# Antibody Fv variants against Actinidia deliciosa non-specific lipid-transfer protein 2

The starting design is an antibody Fv that sits on a mostly helical face of non-specific lipid-transfer protein 2 from Actinidia deliciosa. All structures and binding outcomes here come from computation, not from measurement.

Target sequence: TVSCGQVDTALTPCLTYLTKGGTPSTQCCSGVRSLKSMTGTKVPDRQAACNCLKQAAARYQGIKDAAAALSQKCGVQLSVPISRSTDCSKIS

Starting design: VH: QVQLQQWGAGLLKPSETLSLTCAVYGGSLRGYYGSWIRQPPGKGLEWIGEIFYNGVTNYNPSLKSRVTMSVDTSKNQFSLKVSSVTAADTAVYFCARDTFVTPELDVWGKGTTVTVSS VL: QSVLTQPPSASGTPGQRVSISCSGSSSNIGEGYVWWYQQLPGTAPKLLIFENDKRPSGVPDRFSGSKSGTSASLAISGLRSEDEADYYCAADDFDEYALVFGTGTKVTVL

Computed backbone of the complex, before any changes:
Amino acid sequence: TVSCGQVDTALTPCLTYLTKGGTPSTQCCSGVRSLKSMTGTKVPDRQAACNCLKQAAARYQGIKDAAAALSQKCGVQLSVPISRSTDCSKIS
Amino acid sequence: QVQLQQWGAGLLKPSETLSLTCAVYGGSLRGYYGSWIRQPPGKGLEWIGEIFYNGVTNYNPSLKSRVTMSVDTSKNQFSLKVSSVTAADTAVYFCARDTFVTPELDVWGKGTTVTVSS
Amino acid sequence: QSVLTQPPSASGTPGQRVSISCSGSSSNIGEGYVWWYQQLPGTAPKLLIFENDKRPSGVPDRFSGSKSGTSASLAISGLRSEDEADYYCAADDFDEYALVFGTGTKVTVL
């Protein structure tokens, strides 16, 4: 299954965008594509990635707006949200 | 292997400012948070806060008004200041490294004992 | 300020199983992951369990973690004298945007 270490590696380039806004870097958007790829096949992988992303969002009050726009700005349709409020057990 | 070394003044008077520095060897702060945790004598651990290499901070709400952190990426160092200290700030202060996604705190410094006299 | 509640002490004889509870709330343990740290006397804490039940490399499998609802538990099976230490749980509190530690449990090997 997907590990939080894999999610961390994919999204570390996005941290400045997620915390300060602006435009996601090329490296950030490559990380988003990697995240889509690792979550594209099996429900357990999507649920695992969902929990990791929820935990990553736990610390920062302002991350919500940047995270909501990330898929659109990178042109990547993610199957898992980046959100503090997700019930990851309901991801299918 | 990644190691953290920390230093700073260990004896303070009330109202002074505590100042500690932590340096990362054998690795980098890039992609990590630098964290500070303290432990009063005979008591448990208290998270003080963290700083990402781009300067973004997150502080324990109970300490936020007195805490500032900074990072110097050219020196691979991060620092803690606690203003207006009292005897309640007497503790061993640890620095640690933390990952973005989860707060694993996988590498810790050895600690610096700070005593606030009266 | 939130804190996770642990029993102040626990004890056992060599070879026995010791369990340490960690009680939190819906805003911390109920929402996210739990970590456990071991602190030997006079040393810095060491990561023992991450993501509820995973062990870093080098941590023996006699250490195990679990989580249910708003509570977590660390179990030490096959207790050994070197396990005598303080143990702390930790979790992010989603309402306070802060990492919170448990009150700590001193494990004594009799």
């Amino acid at each position: 299954t997907v590990s939080c270490g894999q999610v961390d590696t994919a999204l570390t380039p996005c941290l400045t965008y997620l915390t300060k806004g602006g435009t996601p870097s090329t490296q950030c958007c490559s990380g988003v594509r990697s995240l889509k790829s690792m979550t594209g096949t099996k429900v357990p992988d999507r649920q695992a990635a969902c929990n990791c992303l929820k935990q990553a969002a736990a610390r920062y009050q302002g991350i919500k707006d940047a995270a909501a726009a990330l898929s659109q700005k990178c042109g990547v349709q993610l199957s898992v949200p980046i959100s503090r409020s997700t019930d990851c057990s309901k991801i299918s | 292997q990644v190691q953290l070394q920390q230093w700073g003044a260990g004896l303070l008077k009330p109202s002074e400012t505590l100042s500690l520095t932590c340096a990362v060897y054998g690795g980098s702060l890039r992609g990590y948070y630098g964290s500070w945790i303290r432990q009063p004598p005979g008591k448990g651990l208290e998270w003080i806060g963290e700083i990402f290499y781009n300067g973004v901070t997150n502080y324990n709400p109970s300490l936020k008004s007195r805490v500032t952190m900074s990072v110097d990426t050219s020196k691979n160092q991060f620092s803690l200041k606690v203003s207006s200290v009292t005897a309640a700030d007497t503790a061993v202060y640890f620095c640690a490294r933390d990952t973005f996604v989860t707060p694993e705190l996988d590498v810790w410094g050895k600690g610096t004992t700070v005593t606030v006299s009266s | 300020q939130s804190v996770l509640t642990q029993p102040p002490s626990a004890s056992g004889t060599p070879g026995q199983r010791v369990s340490i509870s960690c009680s939190g709330s819906s805003s911390n343990i109920g929402e996210g992951y739990v970590w456990w740290y071991q602190q030997l006397p006079g040393t810095a804490p060491k990561l023992l369990i991450f993501e509820n039940d995973k062990r870093p490399s080098g941590v023996p499998d006699r250490f195990s973690g679990s989580k249910s609802g708003t509570s977590a538990s660390l179990a030490i099976s096959g207790l050994r004298s070197e396990d005598e230490a303080d143990y702390y749980c930790a979790a992010d509190d989603f309402d306070e945007y802060a990492l919170v530690f448990g009150t700590g449990t001193k494990v004594t090997v009799l």

Binder residues are marked HC (heavy chain) or LC (light chain), and unmarked residues belong to the target. Numbering is sequential along each chain and follows no antibody scheme.

CDR-H3 places HC F100 against L15 and L18, and HC V101 against V7, D8, C52 and A56, while its backbone hydrogen-bonds to D8. CDR-H2 covers L15, T19, K20 and Y60. CDR-L1 lies over C4, N51, K54 and Q55, and CDR-L3 extends across A58, Q61 and R84. Between the chains, R59 forms salt bridges with HC E50, HC D98 and LC D92.

Each variant is compared with the parent sequence, meaning the best design up to that point.

## 1. HC Y33->V, HC N54->F and LC Y33->F

With HC Y33->V in CDR-H1, HC N54->F in CDR-H2 and LC Y33->F in CDR-L1, the variant scores about level with the parent sequence. The short valine loses the tyrosine's hydrogen bond and packing with Y60, whereas HC F54 spreads over L15, T16, T19 and K20. LC F33 keeps the existing contacts without a hydroxyl. Gains and losses may cancel, and nothing is carried forward.

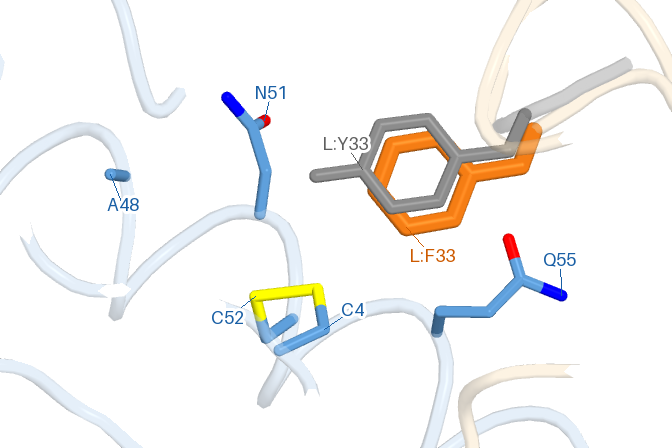
LC Y33->F near target C4, N51 and Q55, with the old side chain gray, the new one orange and target residues blue. Dashes in these pictures mark polar contacts in a single prediction; only those that persist from model to model count as bonds in the text.

## 2. HC P103->Y

HC P103->Y in CDR-H3 makes no appreciable difference and is not kept. Proline rests against R59; tyrosine also reaches Q55 and A56 and hydrogen-bonds to the A56 backbone. There appears to be room for a large ring, but the added contacts bring no predicted benefit.

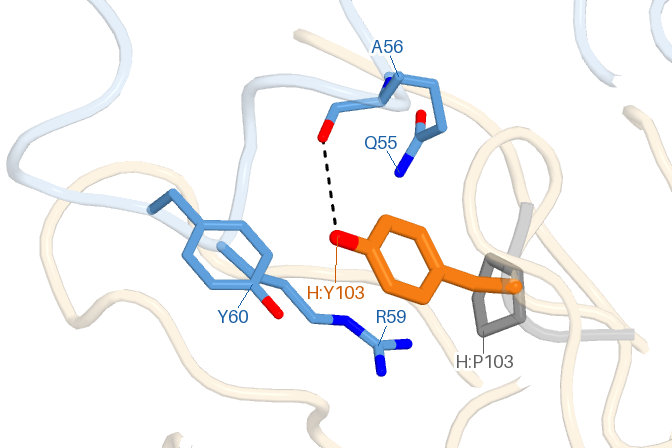
HC P103->Y with target Q55, A56, R59 and Y60.

## 3. HC N54->F, HC T102->K and LC Y33->F

Combining HC N54->F and LC Y33->F with HC T102->K in CDR-H3 roughly matches the parent sequence, which stands. HC F54 again covers L15, T16 and T19, and LC F33 preserves its contacts. The lysine leaves the threonine's contact with C4 and approaches the positively charged R59, which loses its salt bridge to HC D98. Repulsion there could offset the extra packing.

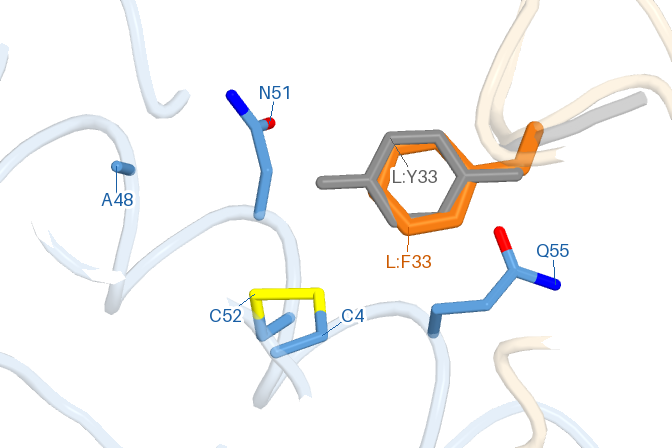
LC Y33->F beside target C4, N51, C52 and Q55.

## 4. HC T102->E

The single replacement HC T102->E scores below the parent sequence and is dropped. Glutamate lies against C4 just as threonine does, so the contacts do not explain the decline. One possibility is that a negative charge is poorly suited to a loop that also meets D8.

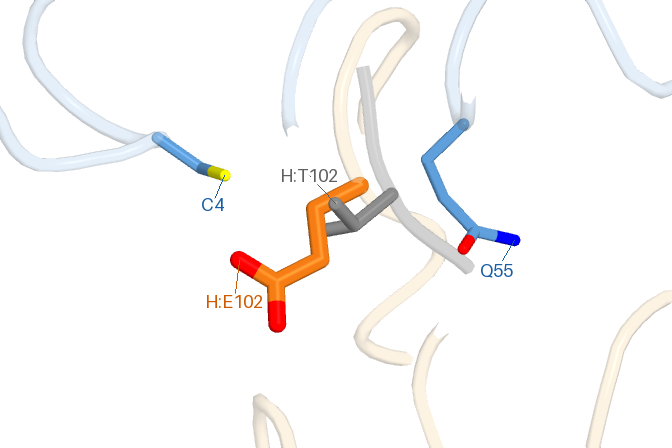
HC T102->E with target C4 and Q55.

## 5. HC P103->Q, LC F94->D and LC Y97->D

HC P103->Q, together with LC F94->D and LC Y97->D in CDR-L3, scores far below the parent sequence. The variant cannot be placed reliably on the target, so its contacts are unknown. Previously, the proline met R59 and the aromatic rings covered a surface including K54, A58, Y60, Q61 and R84. Small, charged aspartates probably cannot replace that coverage, although no replacement is isolated.

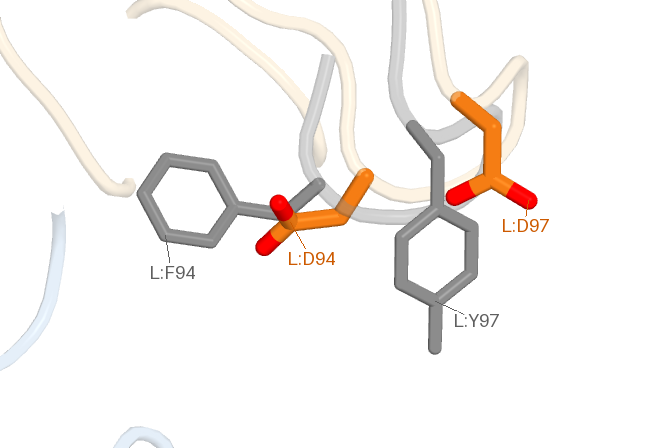
LC Y97->D and LC F94->D, with the old binder superimposed on the new pose.

## 6. HC E50->M

HC E50->M in CDR-H2 scores above the parent sequence and is carried forward. Methionine gives up the salt bridge to R59 but still lies against it. Elsewhere, HC Y53 reaches L15 and LC D95 pairs with R84. With other acids already near R59, a flexible nonpolar side chain may be less costly to bury than another carboxylate.

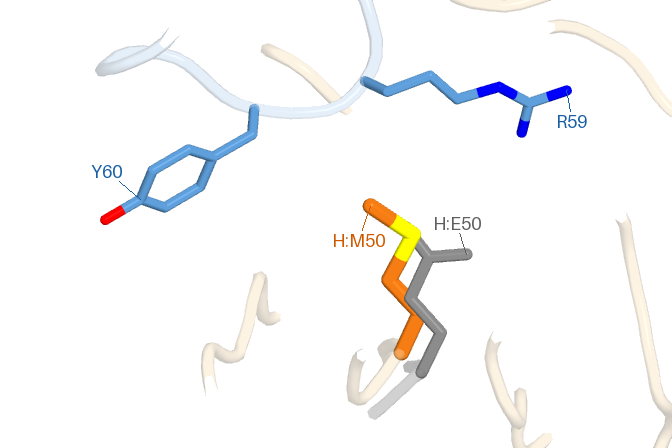
HC E50->M beside target R59 and Y60.

## 7. HC M50->E, LC G32->S and LC Y33->F

The reversal HC M50->E, joined by LC G32->S and LC Y33->F in CDR-L1, scores on a par with the parent sequence. Glutamate restores its salt bridge to R59, serine hydrogen-bonds to Q55 where glycine only grazed it, and LC F33 adds contact with N51. The light-chain replacements may compensate for losing methionine. The parent sequence retains HC M50.

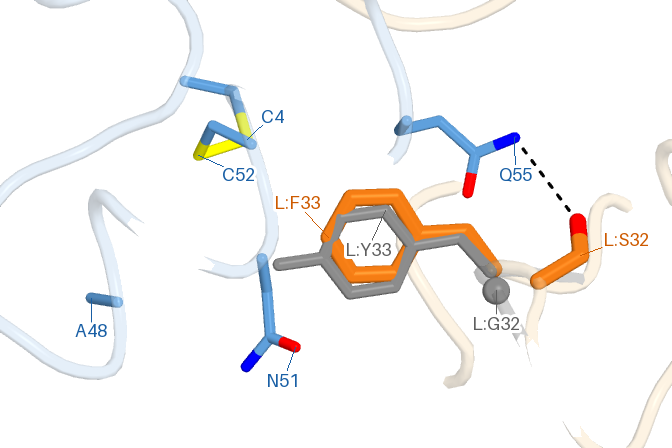
LC Y33->F and LC G32->S with target C4, N51 and Q55.

## 8. HC D98->Q, HC V101->S and LC F94->H

A variant with HC D98->Q and HC V101->S in CDR-H3, plus LC F94->H, scores far below the parent sequence. No dependable pose is obtained. In the parent sequence, HC D98 only skims R59, whereas HC V101 fits against V7, D8 and C52, and LC F94 spans K54, Q55, A58 and R84. Making these hydrophobic residues more polar is a plausible cause, but the effects cannot be separated.

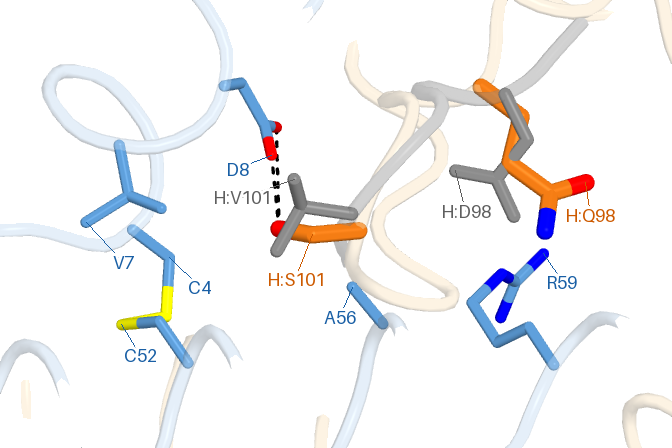
HC V101->S and HC D98->Q with target V7, D8, C52 and R59.

## 9. LC Y97->M

LC Y97->M leaves the outcome essentially unchanged and is not adopted. Tyrosine contacts A58, Y60 and Q61; methionine keeps Q61 and reaches R84, while HC Y33 and HC M50 pick up Y60. An aromatic ring therefore seems dispensable here if a sizeable nonpolar side chain remains.

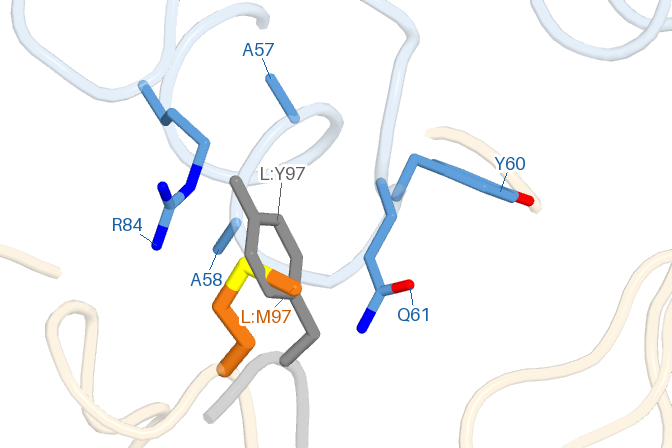
LC Y97->M near target A58, Y60, Q61 and R84.

## 10. HC Y33->D, HC V101->N and LC F94->T

Together, HC Y33->D, HC V101->N and LC F94->T score far below the parent sequence. HC D33 hardly reaches R59, which the tyrosine both touched and hydrogen-bonded. HC N101 meets D8 and A56 but loses V7 and C52. LC T94 keeps the backbone hydrogen bond to R84 and none of the ring's packing. Losing side-chain fit across several loops probably accounts for the large decline.

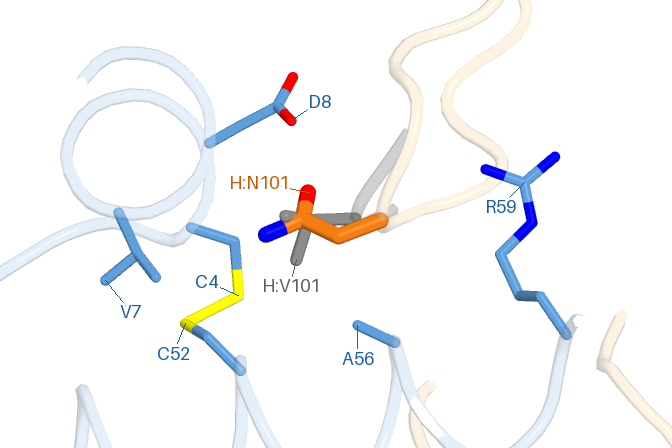
HC V101->N among target V7, D8, C52 and A56.

## 11. HC N54->F

On its own, HC N54->F scores about the same as the parent sequence and is not retained. Asparagine hydrogen-bonds to T19 and, through its backbone, to K20. Phenylalanine trades these bonds for packing against L15 and T16, suggesting that this patch accepts polar and nonpolar partners about equally.

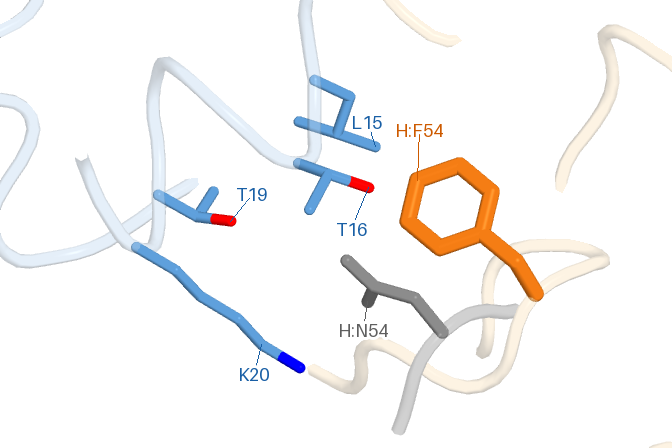
HC N54->F with target L15, T16, T19 and K20.

## 12. HC G31->Q, HC V56->T and LC F94->Q

With HC G31->Q in CDR-H1, HC V56->T in CDR-H2 and LC F94->Q, the design scores below the parent sequence. HC Q31 finds no lasting contact where glycine brushed T12. HC T56 hydrogen-bonds to T19 but gives up K20 and Y60, and LC Q94 keeps A58 and R84 but releases K54 and Q55. The new hydrogen bond apparently does not repay the lost packing.

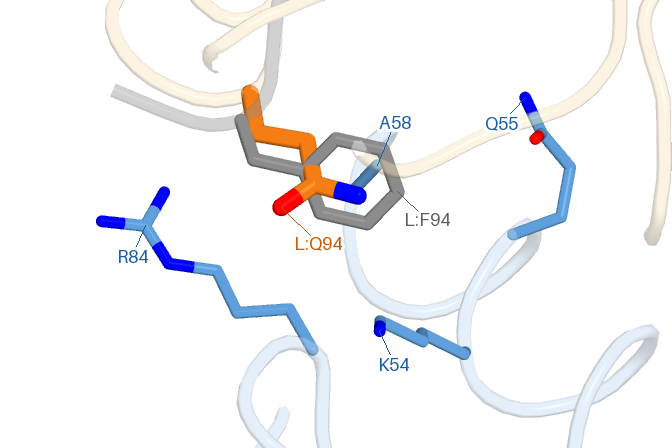
LC F94->Q with target K54, Q55, A58 and R84.

## 13. HC F52->M, LC Y33->Q and LC D95->Q

Little changes with HC F52->M in CDR-H2, LC Y33->Q in CDR-L1 and LC D95->Q in CDR-L3, so the parent sequence stays. Methionine holds L15 and T19 but not Y60. LC Q33 loses C4 while preserving its packing and backbone hydrogen bond with Q55, and LC Q95 forfeits the salt bridge to R84. The lost contacts seem minor, or are balanced by new hydrogen bonds to T16 and A56.

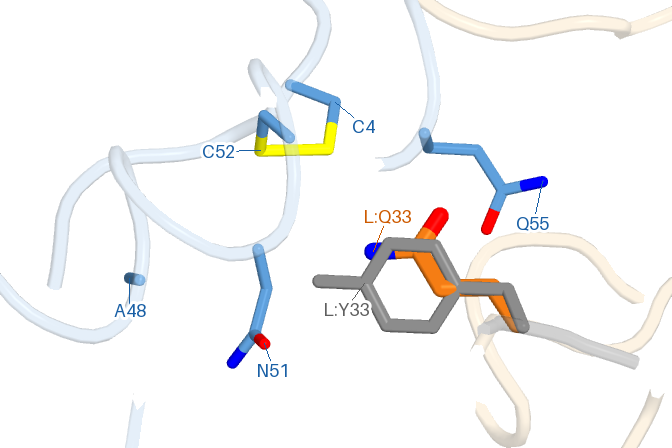
LC Y33->Q near target C4, N51 and Q55.

## 14. HC T102->Q

HC T102->Q scores level with the parent sequence and is set aside. Packing shifts from Q55 to C4, and the backbone gains a hydrogen bond to R59. Glutamine resembles glutamate in shape, so charge is the likelier problem in variant 4, although the parent sequences differ.

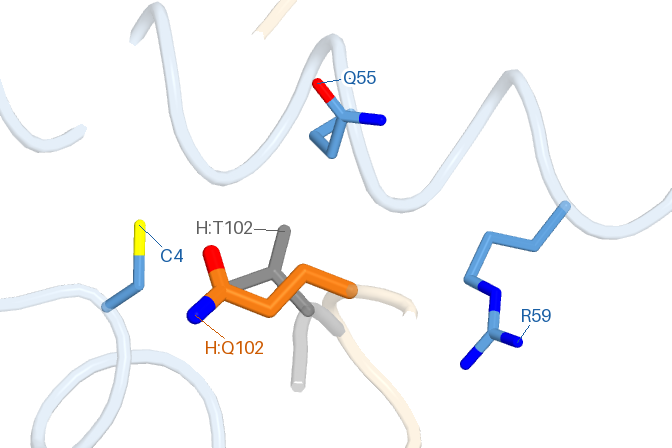
HC T102->Q with target C4, Q55 and R59.

## 15. HC N54->F, LC Y33->F and LC D92->A

HC N54->F and LC Y33->F, now with LC D92->A in CDR-L3, score above the parent sequence, and all three are carried forward. HC F54 exchanges hydrogen bonds for contact with T16, and LC F33 adds N51. Alanine loses the aspartate's salt bridge to R59, hydrogen bond to Q55 and contact with A58, while the CDR-H3 backbone gains hydrogen bonds to R59 and A56.

As in variant 6, removing an acid near R59 may reduce the cost of burying charge. The phenylalanines previously appeared only in level variants, which points toward the alanine or the combination, but alanine is not tested alone.

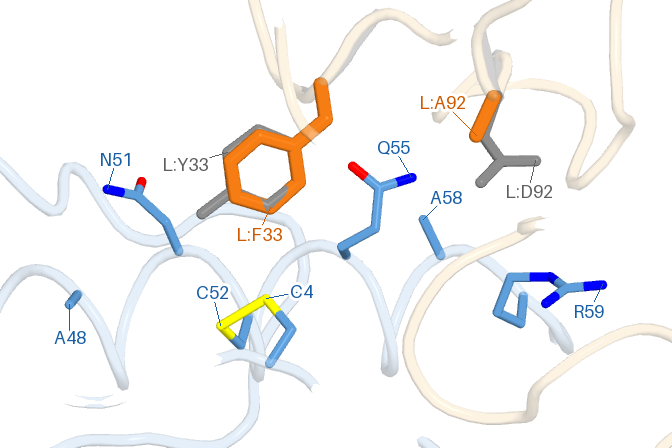
LC Y33->F and LC D92->A with target C4, N51, Q55, A58 and R59.

## 16. LC E31->K, LC G32->S and LC D53->N

The variant with LC E31->K and LC G32->S in CDR-L1 and LC D53->N in CDR-L2 scores slightly above the parent sequence and replaces it. Lysine abandons the salt bridge to K54, serine adds a hydrogen bond to Q55, and LC position 53 has no persistent contact in either form. HC F100 also reaches I63. The serine may contribute, but the small gain belongs to the set.

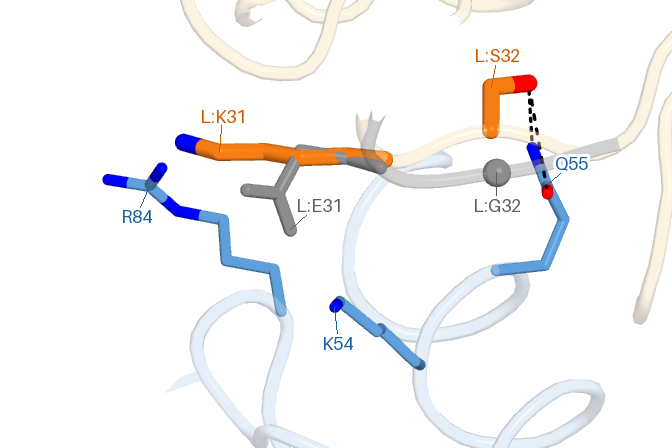
LC E31->K and LC G32->S near target K54, Q55 and R84.

## 17. HC F54->D, HC P103->Y and LC Y97->H

Introducing HC F54->D, HC P103->Y and LC Y97->H gives a variant that scores far below the parent sequence. HC F54 has by now spread over L15, T16, T19 and K20; aspartate substitutes hydrogen bonds for that packing. HC Y103 stays against R59. LC H97 keeps Q61 and bonds to the A58 backbone but loses Y60 and R84. Since HC Y103 is tolerated in variant 2, the polar replacements or the combination are the likelier cause.

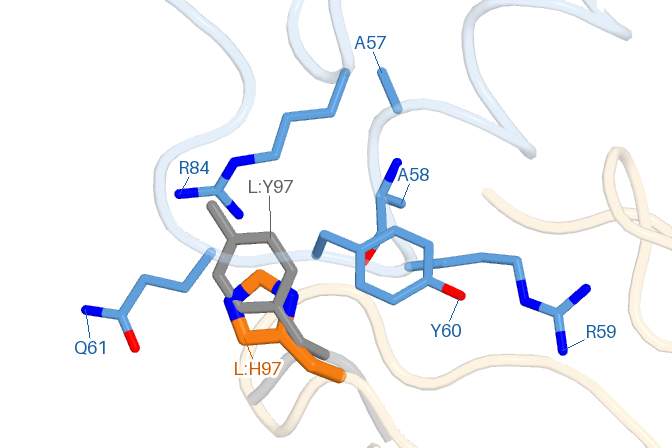
LC Y97->H with target A58, Y60, Q61 and R84.

## 18. HC Y53->F, HC F54->D and HC V56->E

The CDR-H2 replacements HC Y53->F, HC F54->D and HC V56->E score about even with the parent sequence and are not kept. HC F53 loses a marginal contact with L15. HC D54 trades most of the ring's packing for hydrogen bonds to T16 and T19. HC E56 retains the valine's contacts with T19 and K20, adding a salt bridge to K20 and a hydrogen bond to Y60. Well-matched polar groups seem able to replace packing here, so HC D54 alone is unlikely to explain variant 17.

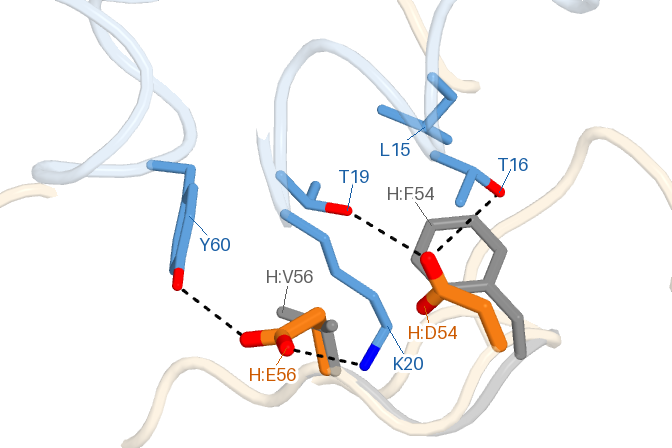
HC F54->D and HC V56->E with target T16, T19, K20 and Y60.

## 19. HC T99->G, HC P103->R and LC F94->W

HC T99->G and HC P103->R in CDR-H3, combined with LC F94->W, score below the parent sequence. Glycine loses a backbone hydrogen bond to R59, and arginine puts a positive charge beside R59 where proline packed. Tryptophan reproduces the phenylalanine's contacts. The disturbance around R59 is thus the more plausible cause, though a cost from the larger ring is not excluded.

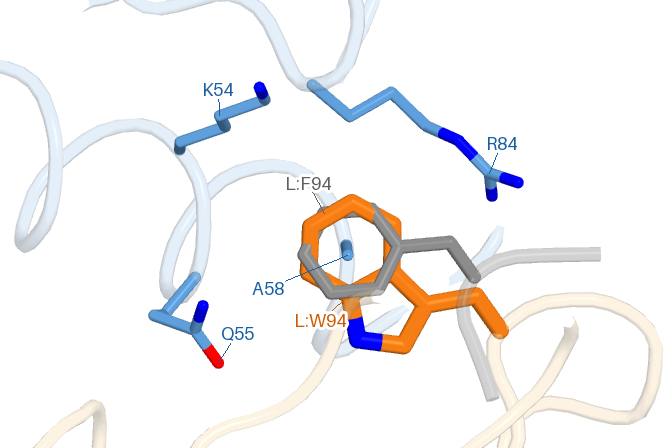
LC F94->W with target K54, Q55, A58 and R84.

## The final design and what the target favors

Variant 16 is the best overall and scores far above the starting design. It carries HC E50->M, HC N54->F, LC E31->K, LC G32->S, LC Y33->F, LC D53->N and LC D92->A.

Final design: VH: QVQLQQWGAGLLKPSETLSLTCAVYGGSLRGYYGSWIRQPPGKGLEWIGMIFYFGVTNYNPSLKSRVTMSVDTSKNQFSLKVSSVTAADTAVYFCARDTFVTPELDVWGKGTTVTVSS VL: QSVLTQPPSASGTPGQRVSISCSGSSSNIGKSFVWWYQQLPGTAPKLLIFENNKRPSGVPDRFSGSKSGTSASLAISGLRSEDEADYYCAAADFDEYALVFGTGTKVTVL

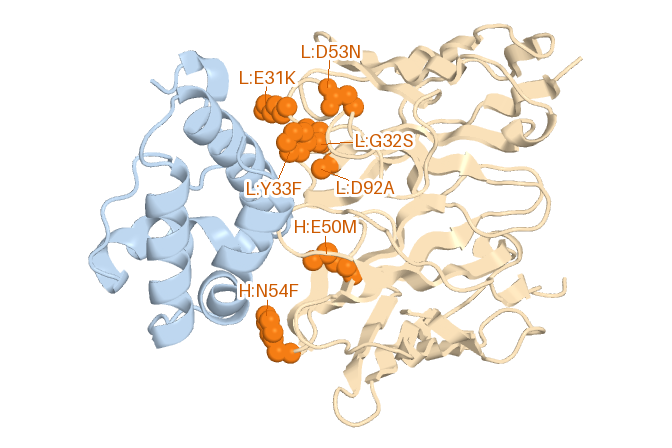
The whole final complex, with the target pale blue, the binder pale orange and side chains that differ from the start as orange spheres.

The predictions favor hydrophobic anchors on CDR-H3 and CDR-L3. HC F100 covers L11, L15, L18 and I63, HC V101 fits against V7, C52 and A56, and their backbone hydrogen-bonds to D8. LC F94 and LC Y97 cover the region around A58 and R84, with methionine acceptable at LC position 97. Every variant with a more polar residue at HC position 101 or LC positions 94 or 97 scores lower, although each includes other replacements.

Around R59, predicted binding does not improve simply with more salt bridges. The favored arrangement keeps HC D98 and the CDR-H3 backbone hydrogen bonds, with nonpolar HC M50 and LC A92 replacing the other acids. Nearby, LC S32 and the backbone of LC F33 hydrogen-bond to Q55. HC positions 54 and 56 are more permissive, accepting either nonpolar packing or polar partners for T16, T19 and K20.

The predictions argue against glutamate at HC position 102, against exchanging the hydrophobic anchors for polar side chains and, less certainly, against combining glycine at HC position 99 with arginine at HC position 103.